Scientist: The target is a TonB C-terminal domain-containing protein from Chromobacteriaceae.

Its sequence is: MRKTKWLAGLLAAGMAAGAVAAGCSHQEAPDYPLKALRDEVGGVVKVMFQTRADGTVAGIQSADWRQIPPQYRSGFRYEINKALREYRCTPGASLTQEFAFRMEEE

The starting antibody Fv, numbered sequentially along each chain, is: VH: QVQLVQSGAEVKKPGASVKVSCKAFGYTFTSYTMHWVRQAPGQGLEWVGWIIPLSGGTNYAQKFQGRVTMTRDTSISTAYMELSRLRSDDTAVYYCARESPKRYAADIWGQGTMVTVSS VL: DIQMTQSPSSVSASVGDRVTIACRASESIYEYLNWYQQRPGKAPQLLIYAADNLQSGVPSRFSGSGSGTDFTLTINSLQPEDFATYYCQQADGFTPTFGGGTKLEIK

Colleague: Every structure and outcome here is a computed prediction, untested by experiment.

Scientist: Heavy-chain P101 rests against target R52. Light-chain D92 forms a salt bridge with target R77, and its backbone hydrogen-bonds to R77 and N81. How do heavy-chain P101Q and light-chain D92E affect the bound state?

Colleague: It is predicted to be destabilised, so the starting design remains the parent. No reliable pose emerges to show which mutation is responsible.

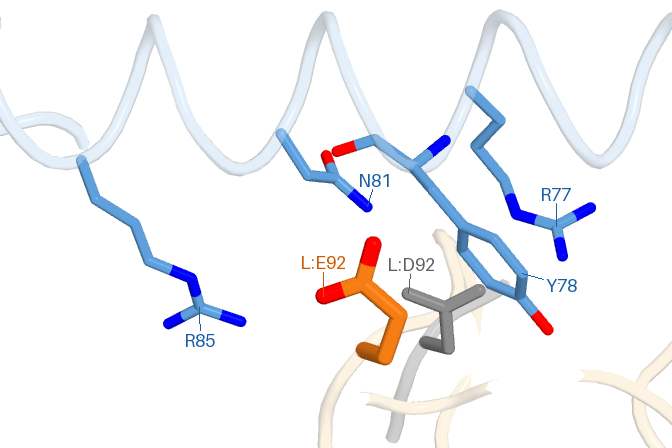
Light-chain D92E, with the old side chain gray, the new one orange and target R77, Y78, N81 and R85 blue. Each close-up shows one of several predicted models, with close polar atoms joined by dashes; the text counts only contacts that most of the models share.

Scientist: Take heavy-chain S55E and T58S with light-chain S28V. S55 hydrogen-bonds to target Q50 and touches G92, the T58 backbone bonds to target Q61, and S28 grazes target S74 and R77. What happens to binding?

Colleague: Predicted binding decreases sharply. The variant's placement is uncertain, leaving the cause open.

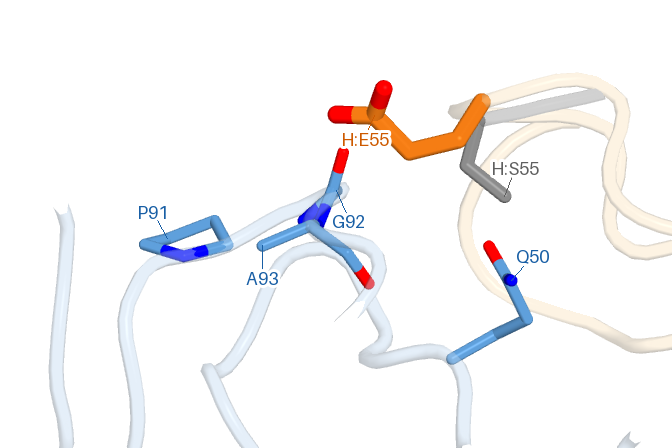
Heavy-chain S55E, overlaid on the parent's pose, beside target Q50, P91, G92 and A93.

Scientist: Light-chain Y32 lies against target Y78 and R85, hydrogen-bonding to the latter, while light-chain F94 contacts target I60, A63, W65 and R77. Is Y32F with F94L favourable or unfavourable?

Colleague: Unfavourable, as modelled. Losing the hydroxyl at 32 or the ring at 94 might matter, but there is no dependable structure to check.

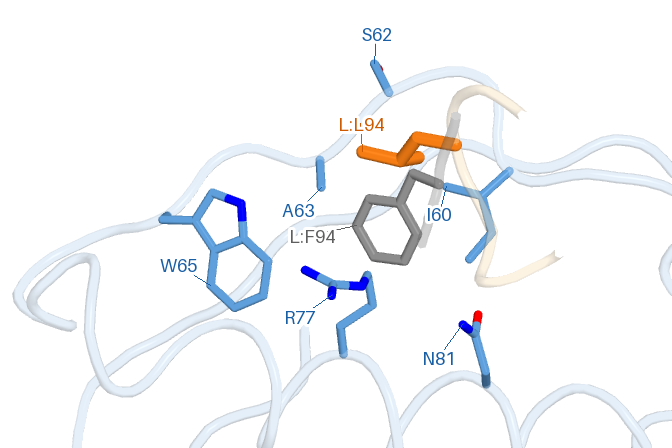
Light-chain F94L among target I60, A63, W65 and R77.

Scientist: Heavy-chain T58 has that backbone bond to target Q61, and light-chain Y30 leans on target Y78. Will a variant with T58G and Y30F bind worse?

Colleague: Yes, it is expected to. Its geometry is too uncertain to explain why.

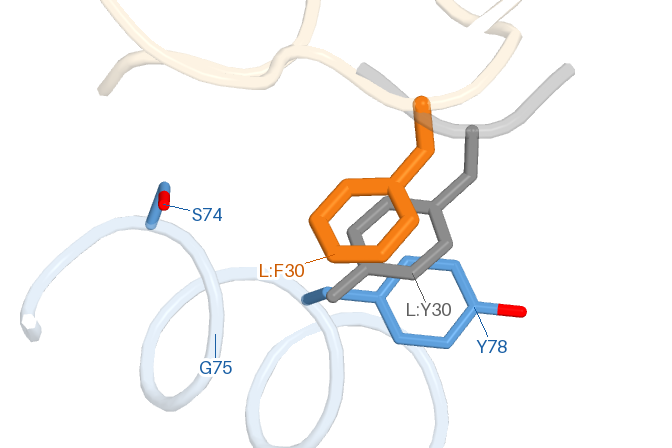
Light-chain Y30F near target S74, G75 and Y78.

Scientist: Now pair light-chain Y30F, beside target Y78, with heavy-chain G57D, where the glycine only brushes target Q50 and Q61. Is complex formation favoured or disfavoured?

Colleague: Disfavoured in the prediction, again without a trustworthy pose. Both variants containing Y30F fall behind, but each carries another mutation that could be responsible.

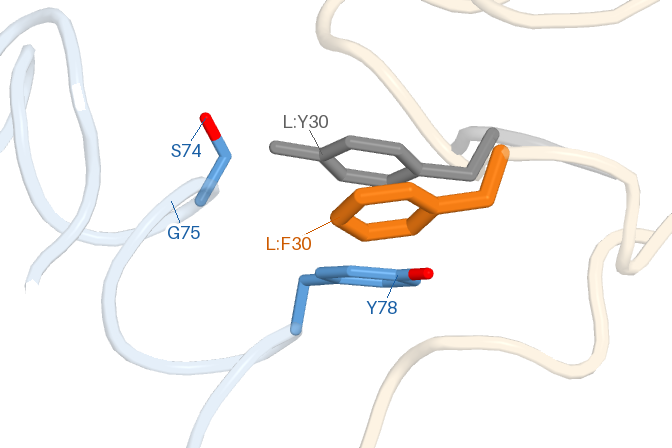
Light-chain Y30F, superimposed on the parent's pose, with target S74, G75 and Y78.

Scientist: Return to light-chain Y32, against target Y78 and R85, and light-chain F94, against target I60, A63, W65 and R77. How does the bound state respond to Y32T and F94G?

Colleague: The computed bound state is destabilised. Removing both aromatic rings plausibly costs packing, but the pose is too doubtful to confirm that.

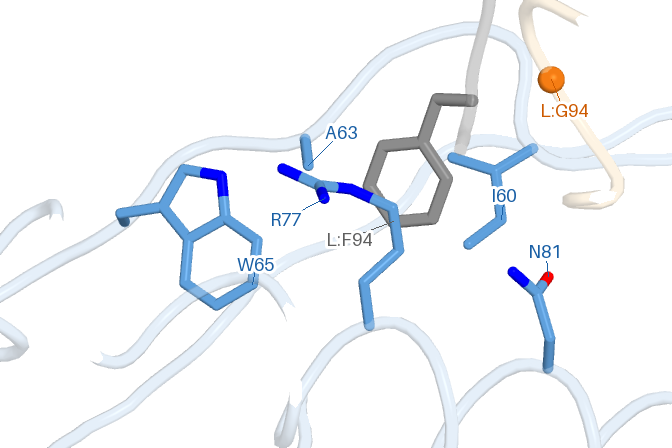
Light-chain F94G near target I60, A63, W65, R77 and N81.

Scientist: Consider heavy-chain S55N and Y104T with light-chain G93L. S55 meets target Q50 and G92, Y104 rests on target R85, and G93 hardly reaches target R77. What happens to binding?

Colleague: It is predicted to increase greatly, and this variant becomes the parent. Light-chain L93 nestles among target V57, G59, I60, N81, L84 and R85, while its backbone hydrogen-bonds to N81 and the I60 backbone. Heavy-chain N55 keeps the bond to target Q50 and adds one to the G92 backbone, whereas heavy-chain T104 makes little contact.

Burying leucine between the target's strand and helix plausibly outweighs losses such as the salt bridge from light-chain E27 to target R77, though the mutations' contributions cannot be separated.

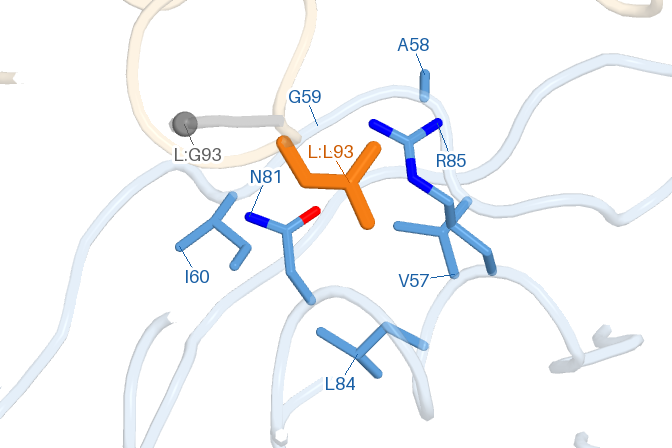
Light-chain G93L among target V57, G59, I60, N81, L84 and R85, with the old binder overlaid on the new pose.

Scientist: Heavy-chain S31 skims target A53, and light-chain D92 now pairs with target R77 and hydrogen-bonds to N81. Are S31F and D92L together favourable or unfavourable?

Colleague: Unfavourable, by prediction. Heavy-chain F31 settles against target A53, and light-chain L92 contacts target Y78 and bonds through its backbone to R85. These gains may not repay the lost salt bridge and the lost bond from heavy-chain T58 to target Q61.

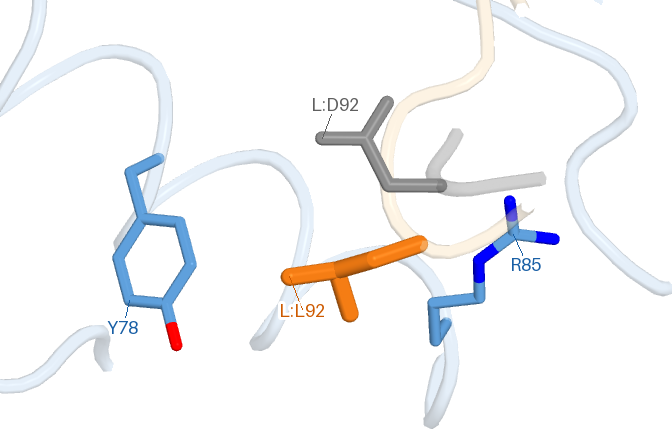
Light-chain D92L near target Y78 and R85, with the old binder placed on the new pose.

Scientist: Heavy-chain N55 bonds to target Q50 and G92, and heavy-chain P101 sits against target R52. Will the N55Q, P101N variant bind worse?

Colleague: Yes, computed binding is worse. Heavy-chain Q55 still touches target G92 but loses the hydrogen bonds, and heavy-chain N101 scarcely meets target R52. Glutamine's extra methylene may carry its amide past its partners, although losing the proline contact could also matter.

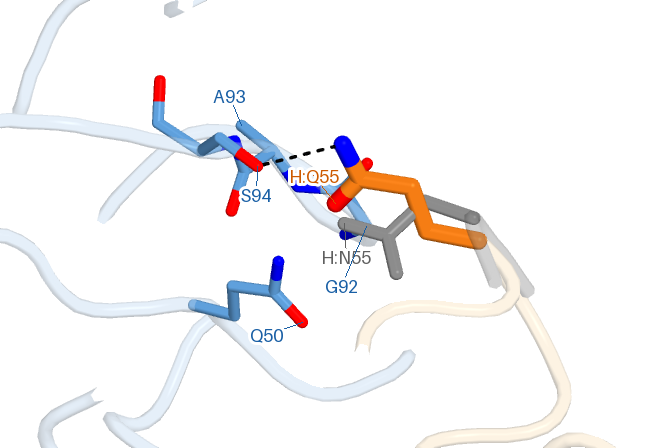
Heavy-chain N55Q beside target Q50, G92, A93 and S94.

Scientist: Heavy-chain T33 lightly touches target R52 and A58, while heavy-chain L54 covers target A53, P91 and G92. Do T33S and L54K favour or disfavour complex formation?

Colleague: They are predicted to disfavour it strongly, and the pose changes. Heavy-chain K54 forms a salt bridge with target E86, and heavy-chain S33 grazes target R85. Perhaps lysine's charge suits the original uncharged patch poorly.

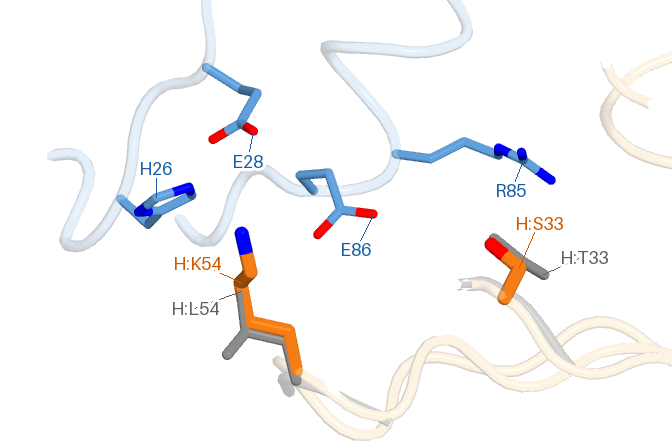
Heavy-chain L54K and T33S with target H26, E28, R85 and E86, the old binder overlaid on the new pose.

Scientist: Heavy-chain N59 bonds to the target's I60 backbone, heavy-chain E99 pairs with target R52, and light-chain L93 sits between strand and helix. What do N59Q, E99D and L93I do to the bound state?

Colleague: The modelled bound state is greatly destabilised. Both heavy-chain interactions survive, but light-chain I93 loses the packing against target V57, G59 and R85. Isoleucine branches nearer the backbone, so it may fill this space less well despite being similarly hydrophobic.

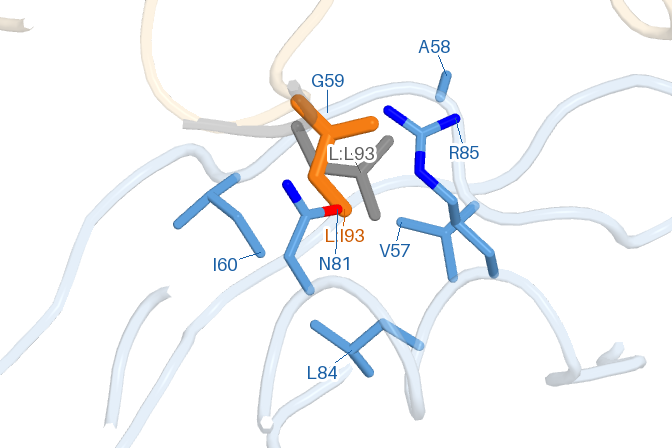
Light-chain L93I amid target V57, G59, I60, N81, L84 and R85.

Scientist: Light-chain Y32 touches and hydrogen-bonds to target R85, while light-chain D52 has no lasting target contact. What happens to binding with Y32E and D52S?

Colleague: Expected binding increases, and both mutations join the parent. Light-chain E32 forms a salt bridge with target R85 and a hydrogen bond to N81, which light-chain D92 releases. A carboxylate beside arginine is a likely benefit, though D52S may contribute indirectly.

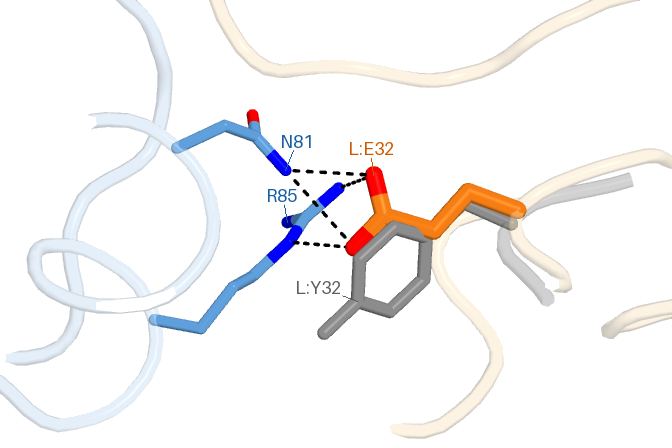
Light-chain Y32E beside target N81 and R85.

Scientist: Suppose heavy-chain T33Q comes with light-chain L93Y and F94Q. T33 skims target R52 and A58, L93 spans target strand and helix, and F94 contacts target I60, W65 and R77. Is the combination favourable or unfavourable?

Colleague: Strongly unfavourable, as computed. Heavy-chain Q33 gains a hydrogen bond to target R52, but light-chain Y93 packs only against target R77 and N81, and light-chain Q94 only against target I60. Tyrosine may be too bulky for the leucine's site, and glutamine too polar to replace phenylalanine.

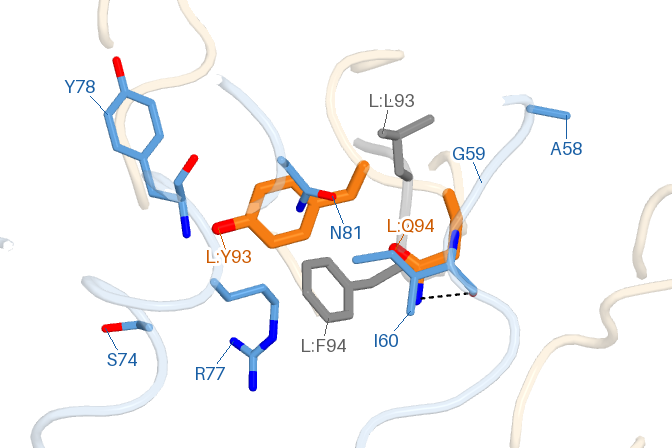
Light-chain L93Y and F94Q near target G59, I60, R77 and N81.

Scientist: Heavy-chain L54 lies on target A53, P91 and G92, and light-chain D92 retains its salt bridge to target R77. Will a variant with L54M and D92I bind worse?

Colleague: Yes, far worse in the model. Heavy-chain M54 loses target P91. Light-chain I92 touches target Y78 and makes a backbone bond to N81, but cannot pair with R77. As with D92L, removing the charge may be costly.

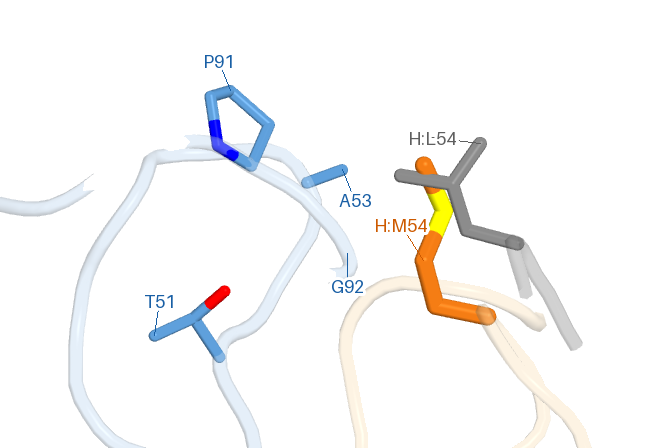
Heavy-chain L54M beside target T51, A53, P91 and G92.

Scientist: Heavy-chain N55S and light-chain L93G restore starting residues, replacing the asparagine at target Q50 and G92 and the leucine between strand and helix. Is complex formation favoured or disfavoured?

Colleague: Heavily disfavoured in the prediction. Heavy-chain S55 loses the bond to target G92, and light-chain G93 merely brushes target R77. Heavy-chain T104 is still present, suggesting that the earlier gain depends on one or both of the replaced residues.

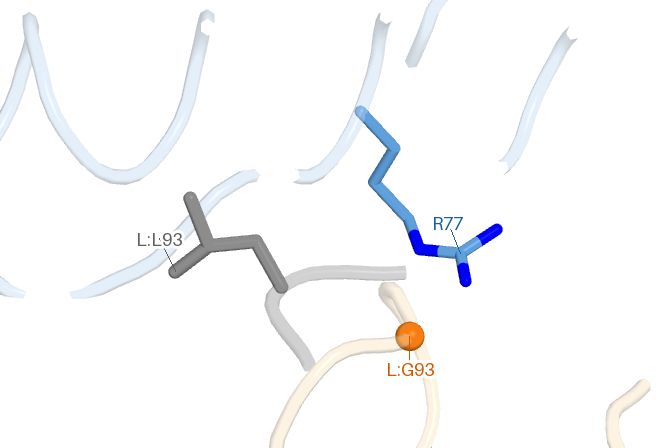
Light-chain L93G near target R77, with the old binder superimposed on the new pose.

Scientist: What if that same light-chain L93G accompanies heavy-chain P101G, removing the proline against target R52? How would you characterise the impact on the bound state?

Colleague: It is predicted to be severely destabilised. Heavy-chain G101 gains a backbone bond to target R52, but the leucine's packing disappears, and heavy-chain R103 approaches the similarly charged target R85. Lost burial and repulsion could both contribute.

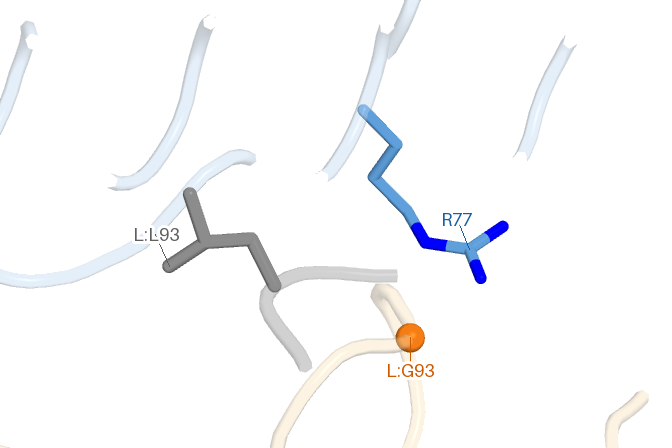
Light-chain L93G and target R77, with the old binder aligned to the new pose.

Scientist: Heavy-chain I52 contacts target A58, and light-chain Y30 rests on target Y78. What happens to binding with I52L and Y30G?

Colleague: Modelled binding increases, making this the parent. Heavy-chain L52 still meets target A58, while light-chain G30 nearly loses target Y78. Light-chain F94 gains target I80, and heavy-chain L54 loses target P91. The interface may settle differently, but these contacts do not clearly explain the gain.

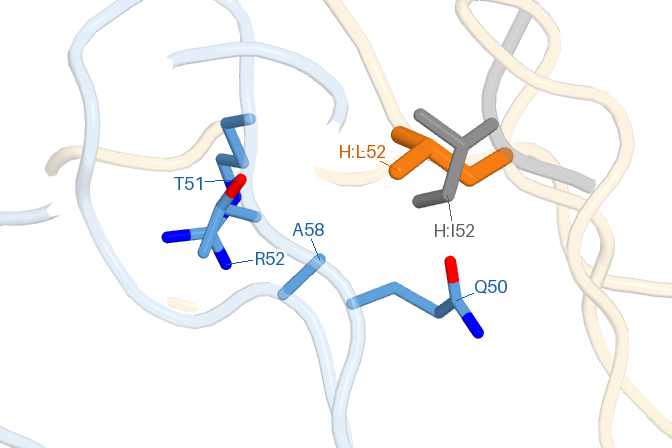
Heavy-chain I52L beside target Q50, T51, R52 and A58.

Scientist: Light-chain D92 pairs with target R77, and light-chain L93 occupies the site around target I60 and L84. Is D92G with L93G favourable or unfavourable?

Colleague: Highly unfavourable, by prediction. Light-chain G93 keeps a backbone bond to target N81, but the salt bridge and leucine packing vanish. Adjacent glycines may also make the loop costlier to order.

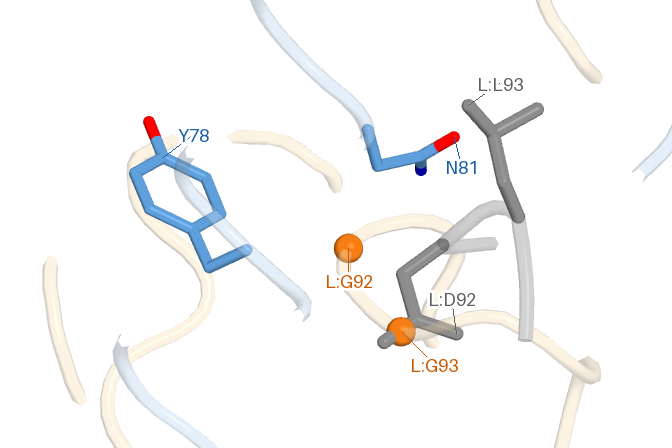
Light-chain D92G and L93G near target Y78 and N81, with the old binder overlaid on the new pose.

Scientist: Which design is best overall?

Colleague: The one carrying heavy-chain I52L, S55N and Y104T with light-chain Y30G, Y32E, D52S and G93L. It is predicted to be far better than the start, with a confidently modelled interface.

Its sequence is: VH: QVQLVQSGAEVKKPGASVKVSCKAFGYTFTSYTMHWVRQAPGQGLEWVGWILPLNGGTNYAQKFQGRVTMTRDTSISTAYMELSRLRSDDTAVYYCARESPKRTAADIWGQGTMVTVSS VL: DIQMTQSPSSVSASVGDRVTIACRASESIGEELNWYQQRPGKAPQLLIYAASNLQSGVPSRFSGSGSGTDFTLTINSLQPEDFATYYCQQADLFTPTFGGGTKLEIK

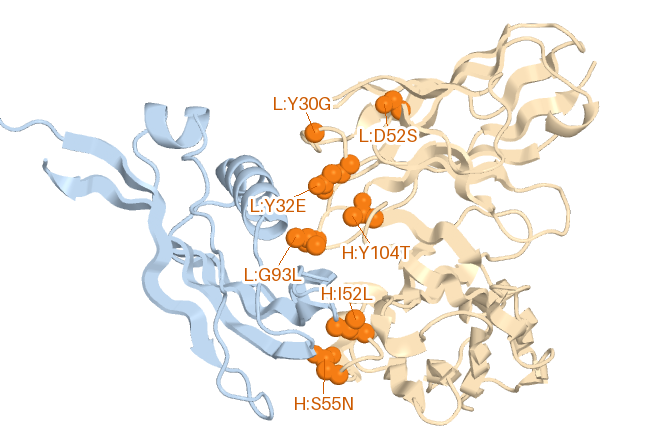
The final complex, with the target pale blue, the binder pale orange and side chains differing from the start as orange spheres.

Scientist: What does this target want from a binder?

Colleague: The predictions favour a hydrophobic centre bordered by acidic residues. On the light chain, that means leucine at 93 between the target's strand and helix, phenylalanine at 94 against target I60 and W65, aspartate at 92 for target R77, and glutamate at 32 for target R85 and N81.

On the heavy chain, they favour asparagine at 55 for target Q50 and G92, with nonpolar W50, L52 and L54 along the neighbouring strands and loops. Heavy-chain N59 bonds to the target's I60 backbone, while heavy-chain E99 and P101 hold target R52.

They argue against glycine, isoleucine or tyrosine at light-chain 93, losing the ring at light-chain 94, and replacing light-chain D92 or heavy-chain L54 or P101. Even conservative swaps deserve caution, since reach and branching appear to matter. Because the mutations come in combinations, each single-position preference remains an inference.